The target is the bacterial protein Cysteine-rich CPCC.

Target sequence: MIKDRIACPCCGFLTLESYGHFDLCEVCFWEDDLLQRVQPDYGGGANVPCLNEARENFRAFGACEREALECVRPPIPEEKGFA

Starting antibody Fv, numbered sequentially along each chain: VH: DVQLQESGPSLVKPSQTLSLTCSVTGDPSRVRDASWIRKFPGNRLEYMGYVDYLESPSYNPSLKSRISITRDTSKNQYYLDLNSVTTEDTATYYCANHNGEYWGQGTLVTVSA VL: DIVLTQSPATLSVTPGNSVSLSCRASQSANRRVHWYQQKSHESPRLLIKAAKMRLSGIPSRFSGSGSGTDFTLSINSVETEDFGMYFCQQKHQSPLTFGGGTKLEIK

Predicted structure:
């Protein structure tokens, strides 16, 4: 438990505690920047890619950007909504 | 390629306004916001503030009423105005994109009578 | 404000040896600590973001770790080009703040 986790805007797994506080998703390495979340094409802010790019990147190679590949990990069962 | 370059006066008198420009060249589409950072004598770094792509600024509270950070998107330029300077504002001033990937070379500004 | 305290202030090392640089936050910075290198007469260079993500082009001998209040930059087998200043920065809470720096110098 386990506090209720909420979905990362990039990868969709339940890795964040709350929105708008720059929480880091350990699965895809996205930092939840409010501006980038509400403006998915905004290329400034905490993350190099915009949210739309990061989503494409996660689908293509499993991280919000290539530089994060060494840092990410697979989701755990709680993050998938199992258990 | 992304390049940032600071420009402006190197000497400013006390009580005047320090005005600097950050010009973005190469691939300016890679820089959607900009921050200003300064380095004091003695190697202390201070984050001054930034302006986002909606032209909304965010400032260090220690500089609050003296600072203005603006941009001109058509020129790919960002601006720093610091009012009522004193000798304590002597520093090397840098512009950078907000996530810190690209930095200008820095420009030394001396505030002296 | 989150105050970042870097230690040691100066670290003398013989090339080839490994070192660790400490950055301690006065309150949690979560994982939002970045590490910069600054050599004489150069602008800062971002090495590590979000405590552990090495940027493209940064040698693998650099690594970062930590979360919350204690963060470490490690340099495995220091090379002569690594000497200079190292700063940590937190981006968790406004105002964004830097540590006071660690000078890495040849022993």
């Amino acid at each position: 438990m386990i506090k209720d986790r909420i979905a990362c805007p990039c990868c969709g797994f339940l890795t964040l505690e709350s929105y708008g506080h720059f929480d880091l998703c350990e699965v895809c390495f996205w930092e939840d920047d409010l501006l980038q979340r509400v403006q998915p094409d905004y290329g400034g802010g905490a993350n190099v890619p915009c949210l739309n790019e990061a989503r494409e990147n996660f689908r293509a190679f499993g991280a919000c950007e290539r530089e994060a590949l060494e840092c990410v990990r697979p989701p755990i069962p709680e993050e998938k909504g199992f258990a | 390629d992304v390049q940032l370059q600071e420009s402006g006066p190197s000497l400013v008198k006390p009580s005047q306004t320090l005005s600097l420009t950050c010009s973005v060249t190469g691939d300016p589409s890679r820089v959607r916001d900009a921050s200003w950072i300064r380095k004091f004598p003695g190697n202390r770094l201070e984050y001054m503030g930034y302006v986002d792509y909606l032209e909304s600024p965010s400032y260090n509270p220690s500089l609050k009423s003296r600072i203005s950070i603006t941009r001109d998107t058509s020129k790919n330029q960002y601006y720093l105005d610091l009012n009522s300077v004193t000798t304590e504002d002597t520093a090397t001033y840098y512009c950078a994109n907000h996530n810190g990937e690209y930095w200008g070379q820095g420009t030394l500004v001396t505030v002296s009578a | 404000d989150i105050v970042l305290t870097q230690s040691p202030a100066t670290l003398s090392v013989t090339p080839g040896n490994s070192v660790s640089l400490s950055c301690r936050a006065s309150q949690s910075a979560n994982r939002r600590v970045h590490w910069y290198q600054q050599k004489s007469h150069e602008s800062p260079r971002l090495l590590i973001k979000a405590a552990k993500m090495r940027l493209s082009g940064i040698p693998s001998r650099f690594s970062g770790s930590g979360s919350g209040t204690d963060f470490t930059l490690s340099i495995n087998s220091v090379e002569t080009e690594d000497f200079g200043m190292y700063f940590c920065q937190q981006k968790h809470q406004s105002p964004l703040t830097f540590g006071g720096g660690t000078k890495l110098e040849i022993k």

The structures and binding effects described here, however plausible, are computed predictions and have not been measured.

The first mutant combines heavy-chain Y50->V with light-chain R32->K and K49->S, and it greatly underperforms the starting design in silico. Light-chain R32, in CDR-L1, normally rests against target F22 and forms a salt bridge with E31. Framework K49 pairs with target E65 and hydrogen-bonds to the A46 backbone, while heavy-chain Y50 only grazes target L35. Serine cannot form a salt bridge and lysine lacks arginine's broad guanidinium group, but the mutant has no reliable binding pose to show which loss matters. The starting design remains the incumbent.

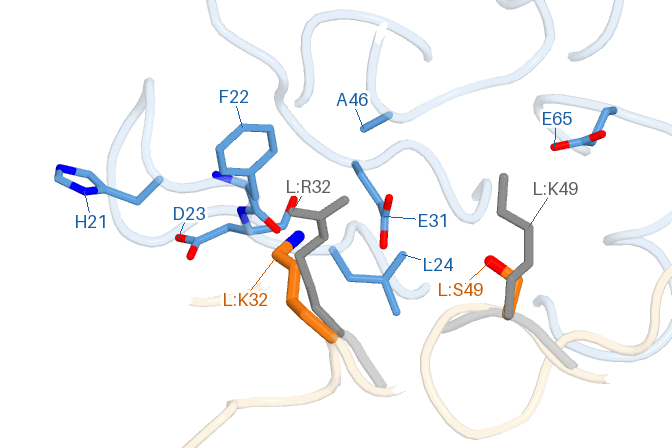
Light-chain R32->K and K49->S, overlaid on the earlier pose near target F22, E31, A46 and E65, with old side chains gray, new ones orange and target residues blue. In every panel, a dashed line is a polar contact in that particular model; some don't hold up in repeat predictions, and the text doesn't count them.

Heavy-chain Y50->G and Y53->R, together with light-chain R32->F, also underperform by a wide margin in silico. Heavy-chain Y53, in CDR-H2, hydrogen-bonds to target Q39 and leans on Y42 in the incumbent. The mutations remove that aromatic ring and the charge that pairs with target E31, and no convincing complex emerges.

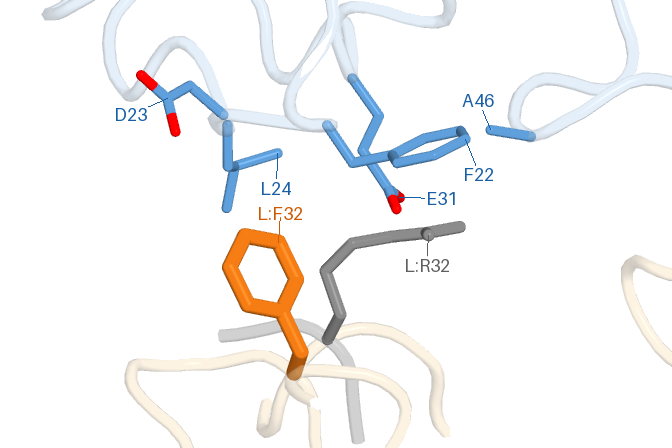
Light-chain R32->F beside target F22, L24 and E31.

With heavy-chain Y53->G and N99->D plus light-chain R32->K, the antibody underperforms in silico. Glycine gives up the tyrosine's contacts, and aspartate adds a charge where CDR-H3 skims target G45 to V48. The pose is again unresolved, so keeping a positive charge at light-chain 32 is not enough to rescue this combination.

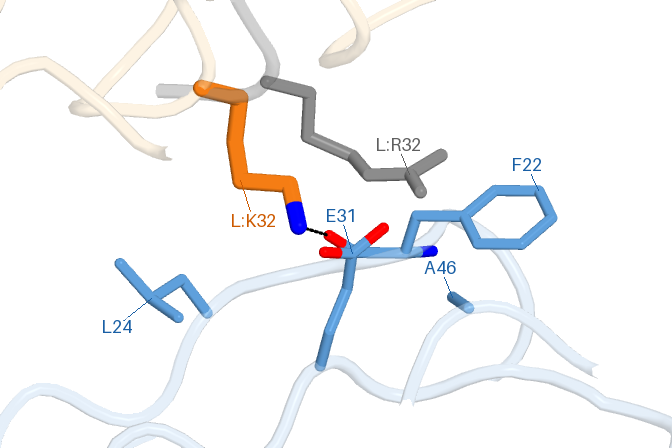
Light-chain R32->K near target F22, L24 and E31.

Light-chain S94->G alone performs on a par with the incumbent in silico. Neither residue at this CDR-L3 position makes lasting contact with the target. Heavy-chain R32 picks up a contact with target L35 without evident benefit, and the mutation is not kept.

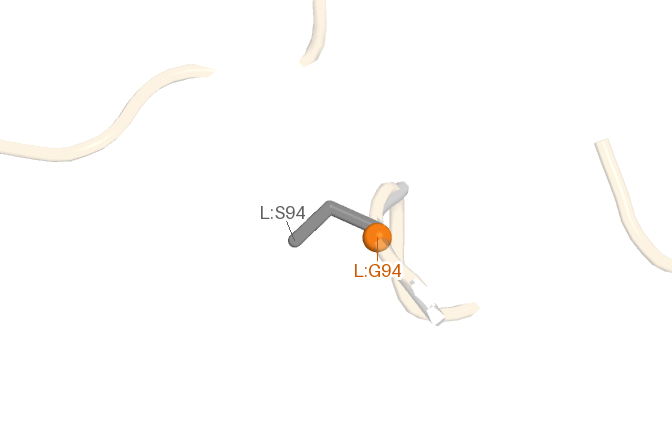
Light-chain S94->G, with the old binder overlaid on the new pose and no target residue close enough to draw.

The next mutant carries heavy-chain R32->L and light-chain R31->K and R54->F. In silico, it underperforms severely. Of the three arginines, only light-chain R31 is well engaged, lying against target L24 and forming a salt bridge with E26. Heavy-chain R32 merely brushes target Y42 and G43, as light-chain R54 does E67. Without a dependable pose, the loss cannot be traced to any one mutation.

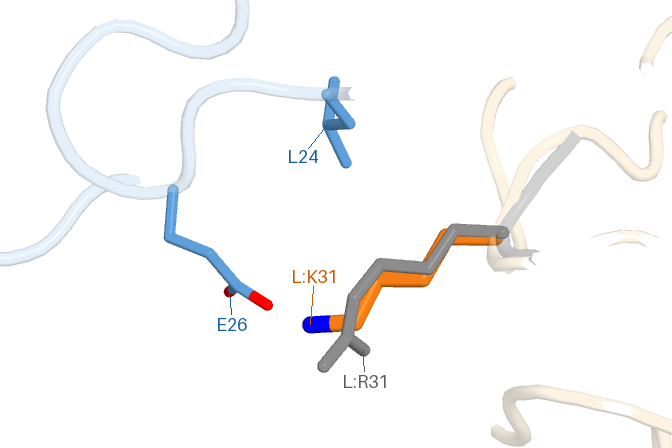
Light-chain R31->K, overlaid on the earlier pose beside target L24 and E26.

Three CDR-H1 mutations, heavy-chain R30->Y, R32->N and D33->N, roughly match the incumbent in silico. The new tyrosine settles on target G44, but position 33 loses its hydrogen bond to Y42, and both asparagines make only glancing contacts. The pose shifts: the heavy chain gains packing on target Y42, F22 and L34, while the light chain gives up some on L24, F22 and F29. The gains and losses seem to cancel, and the incumbent stays.

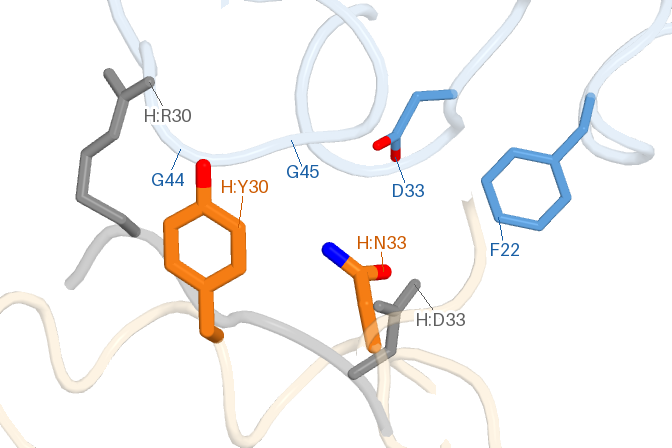
Heavy-chain D33->N and R30->Y near target F22, D33, G44 and G45, with the old binder overlaid on the new pose.

Combining heavy-chain Y50->Q and Y53->E with light-chain R32->Y yields a mutant that underperforms sharply in silico. Tyrosine cannot replace the salt bridge to target E31, and glutamate brings negative charge toward an already acidic target. Either could hurt, though no trustworthy pose is available to check.

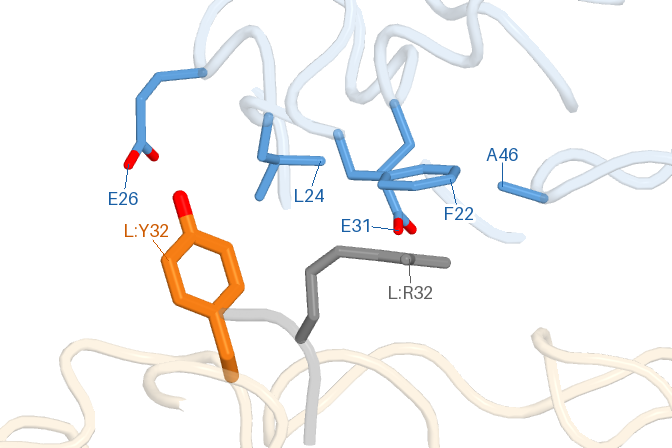
Light-chain R32->Y near target F22, L24 and E31.

Heavy-chain R32->K with light-chain K52->L and P95->N outperforms the incumbent in silico. The new lysine packs against target Y42, which the arginine only brushed. In CDR-L2, leucine gives up a hydrogen bond to the target C71 backbone but keeps the packing on F29 and C71, a nonpolar surface that plausibly suits an uncharged side chain. Light-chain 95 stays clear of the target, and light-chain R31 loses some packing on target E26. The credit cannot be divided, and all three mutations pass into the new incumbent.

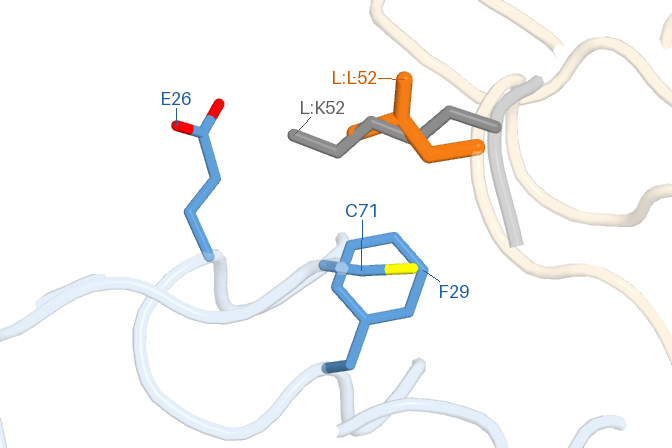
Light-chain K52->L beside target E26, F29 and C71.

On this background, heavy-chain Y53->F outperforms in silico. The tyrosine lies against target L35 and Q39, hydrogen-bonding to the latter. Without its hydroxyl, the ring nestles among L34, L35 and V38, a hydrophobic patch on a target helix. Heavy-chain K32 takes over the bond to Q39 and also reaches L35, while heavy-chain R30 gains a backbone hydrogen bond with target Y42. Removing one polar group thus appears to improve nonpolar packing without leaving Q39 unpartnered. This mutant becomes the incumbent.

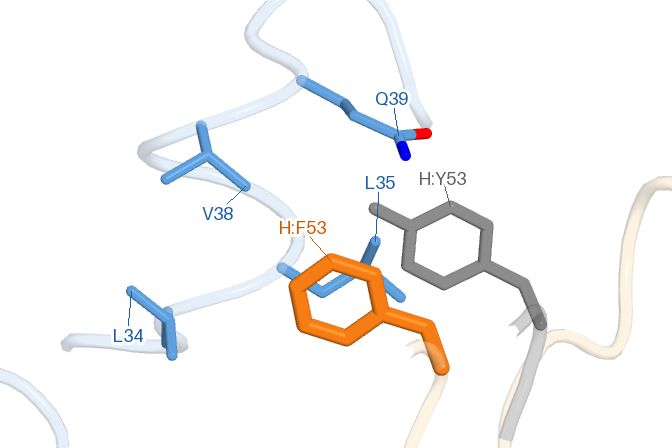
Heavy-chain Y53->F with target L34, L35, V38 and Q39.

Light-chain V33->L makes no appreciable difference in silico. Although it directly follows light-chain R32, neither valine nor leucine here engages the target, and the valine is retained.

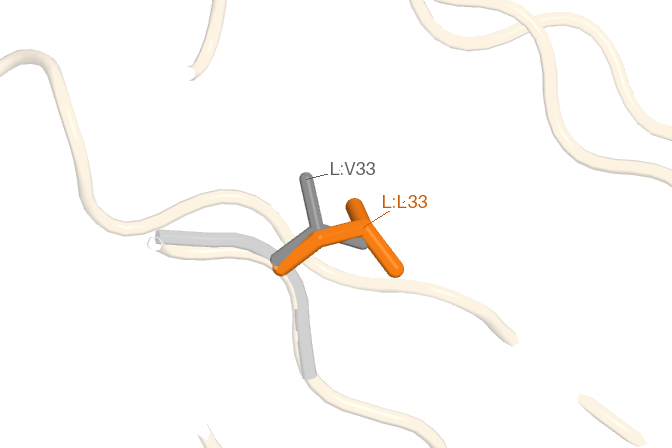
Light-chain V33->L, with no target residue near enough to draw.

A mutant with heavy-chain R30->K and D33->R and light-chain M53->L underperforms markedly in silico. Heavy-chain D33 has no stable contact in the current incumbent, whereas arginine reaches target F22 and L35 and forms a salt bridge with the target's own D33. Around it, however, heavy-chain 30 loses its bond to Y42, K32 loses its bond to Q39, and F53 slips off L34 and V38. Leucine at light-chain 53 keeps methionine's contacts with target F29, E67, A68 and C71 but misses E65. The new salt bridge apparently cannot offset these losses.

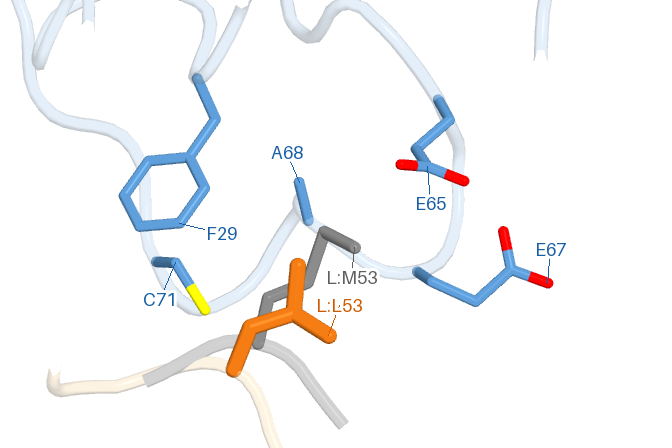
Light-chain M53->L among target F29, E65, E67, A68 and C71.

Heavy-chain D33->Q joins light-chain R31->L and H92->Y in a mutant that strongly outperforms the incumbent in silico. Glutamine hydrogen-bonds to target D33 and touches L35, plausibly because a neutral donor suits an acidic neighbor better than another carboxylate does. Light-chain L31 surrenders the salt bridge to target E26 but packs across L24, E26 and F29, so a positive charge is not essential there. Heavy-chain S29 adds a backbone hydrogen bond with target Y42, and light-chain R32 adds packing on L24. Light-chain 92 makes no steady contact before or after. No mutation is tested alone, and all three are carried forward in the new incumbent.

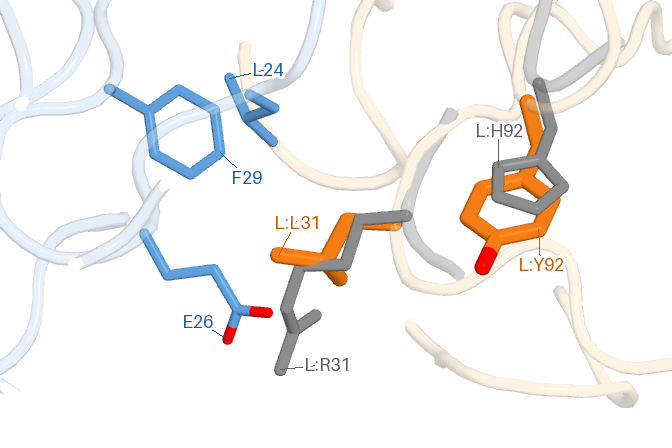
Light-chain R31->L and H92->Y, shown with target L24, E26 and F29.

Heavy-chain F53->R with light-chain R32->Q and M53->L underperforms heavily in silico. The first mutation puts a charge in place of the ring on target L34, L35 and V38. The second removes an arginine that pairs with target E31, packs on F22 and L24, and hydrogen-bonds to the F22 backbone. The third shortens a side chain spanning target F29 and the E65 to C71 stretch. With three contact sites altered, no credible pose remains.

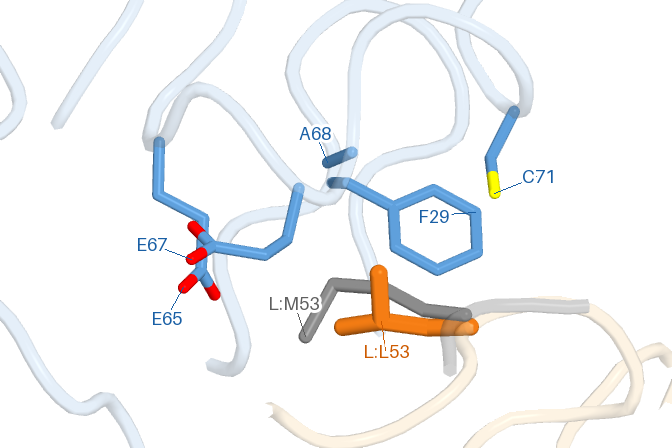
Light-chain M53->L near target F29, E65, E67, A68 and C71.

The mutant bearing heavy-chain Y50->F and light-chain L31->M and A50->K underperforms in silico. Methionine keeps leucine's partners, and phenylalanine loses only a faint touch on target F22. Lysine retains alanine's packing on target L24 and F29 while adding a salt bridge to E31 and a hydrogen bond to the F29 backbone. These gains do not explain the decline. Crowding is one possibility, since light-chain R32 already pairs with E31 and now loses its contact with L24.

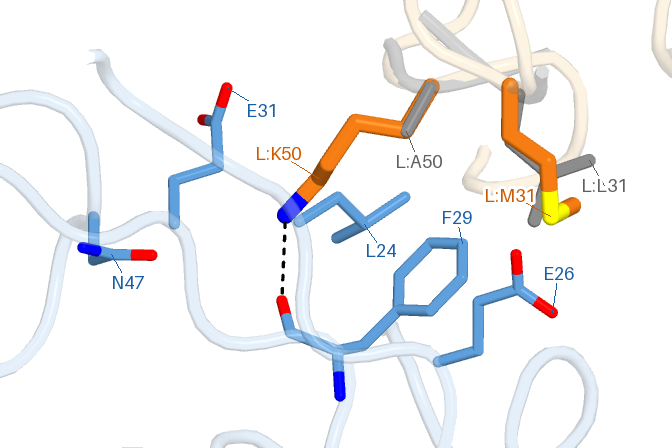
Light-chain A50->K and L31->M beside target L24, E26, F29 and E31.

Heavy-chain N99->Y comes out about level with the incumbent in silico. The asparagine packs on target G45 and A46 and hydrogen-bonds to the G45 backbone. Tyrosine loses that bond but extends to target F22 and hydrogen-bonds to D33. Meanwhile, heavy-chain Q33 loses its own bond to that aspartate, and heavy-chain R30 loses its bond to Y42. The larger residue seems simply to exchange contacts and is not adopted.

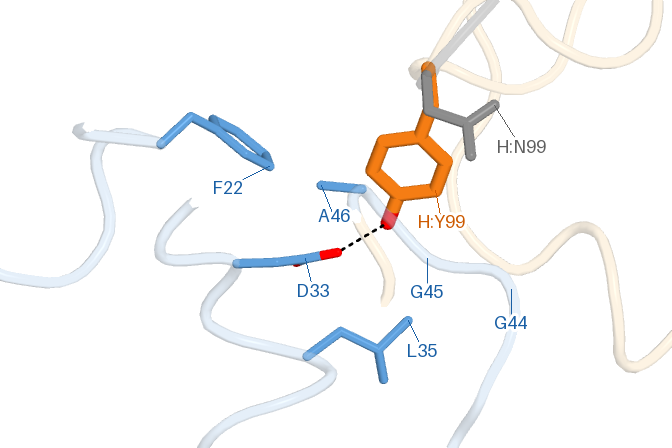
Heavy-chain N99->Y near target F22, D33, G45 and A46.

The best design therefore carries heavy-chain R32->K, D33->Q and Y53->F with light-chain R31->L, K52->L, H92->Y and P95->N. It far outperforms the starting antibody in silico, and its interface is predicted with confidence.

Final sequence: VH: DVQLQESGPSLVKPSQTLSLTCSVTGDPSRVKQASWIRKFPGNRLEYMGYVDFLESPSYNPSLKSRISITRDTSKNQYYLDLNSVTTEDTATYYCANHNGEYWGQGTLVTVSA VL: DIVLTQSPATLSVTPGNSVSLSCRASQSANLRVHWYQQKSHESPRLLIKAALMRLSGIPSRFSGSGSGTDFTLSINSVETEDFGMYFCQQKYQSNLTFGGGTKLEIK

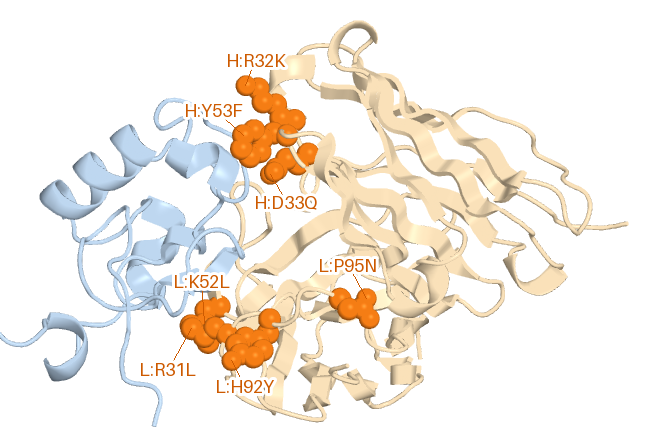
The whole final complex, with the target pale blue, the binder pale orange and side chains that differ from the start as orange spheres.

For this target, the predictions favor nonpolar packing on two patches. Target L34, L35 and V38 take a phenylalanine at heavy-chain 53, the only improvement isolated by a single mutation. The surface around target L24, F29 and C71 takes light-chain L31, A50, L52 and M53. Polar contacts complete the modelled interface: light-chain R32 and K49 pair with target E31, heavy-chain K32 bonds to Q39, and a neutral heavy-chain Q33 bonds to D33. Heavy-chain S29 and R30 make backbone hydrogen bonds with target Y42, and heavy-chain N99 bonds to the G45 backbone.

The predictions argue against replacing light-chain R32 or putting glycine or a charged residue at heavy-chain 53. Every such mutant loses its pose, although each carries other mutations too. Light-chain M53->L likewise appears only in combinations that underperform. New salt bridges from heavy-chain R33 or light-chain K50 come with lost contacts nearby and no predicted gain, so the safer additions are those that leave the existing packing intact.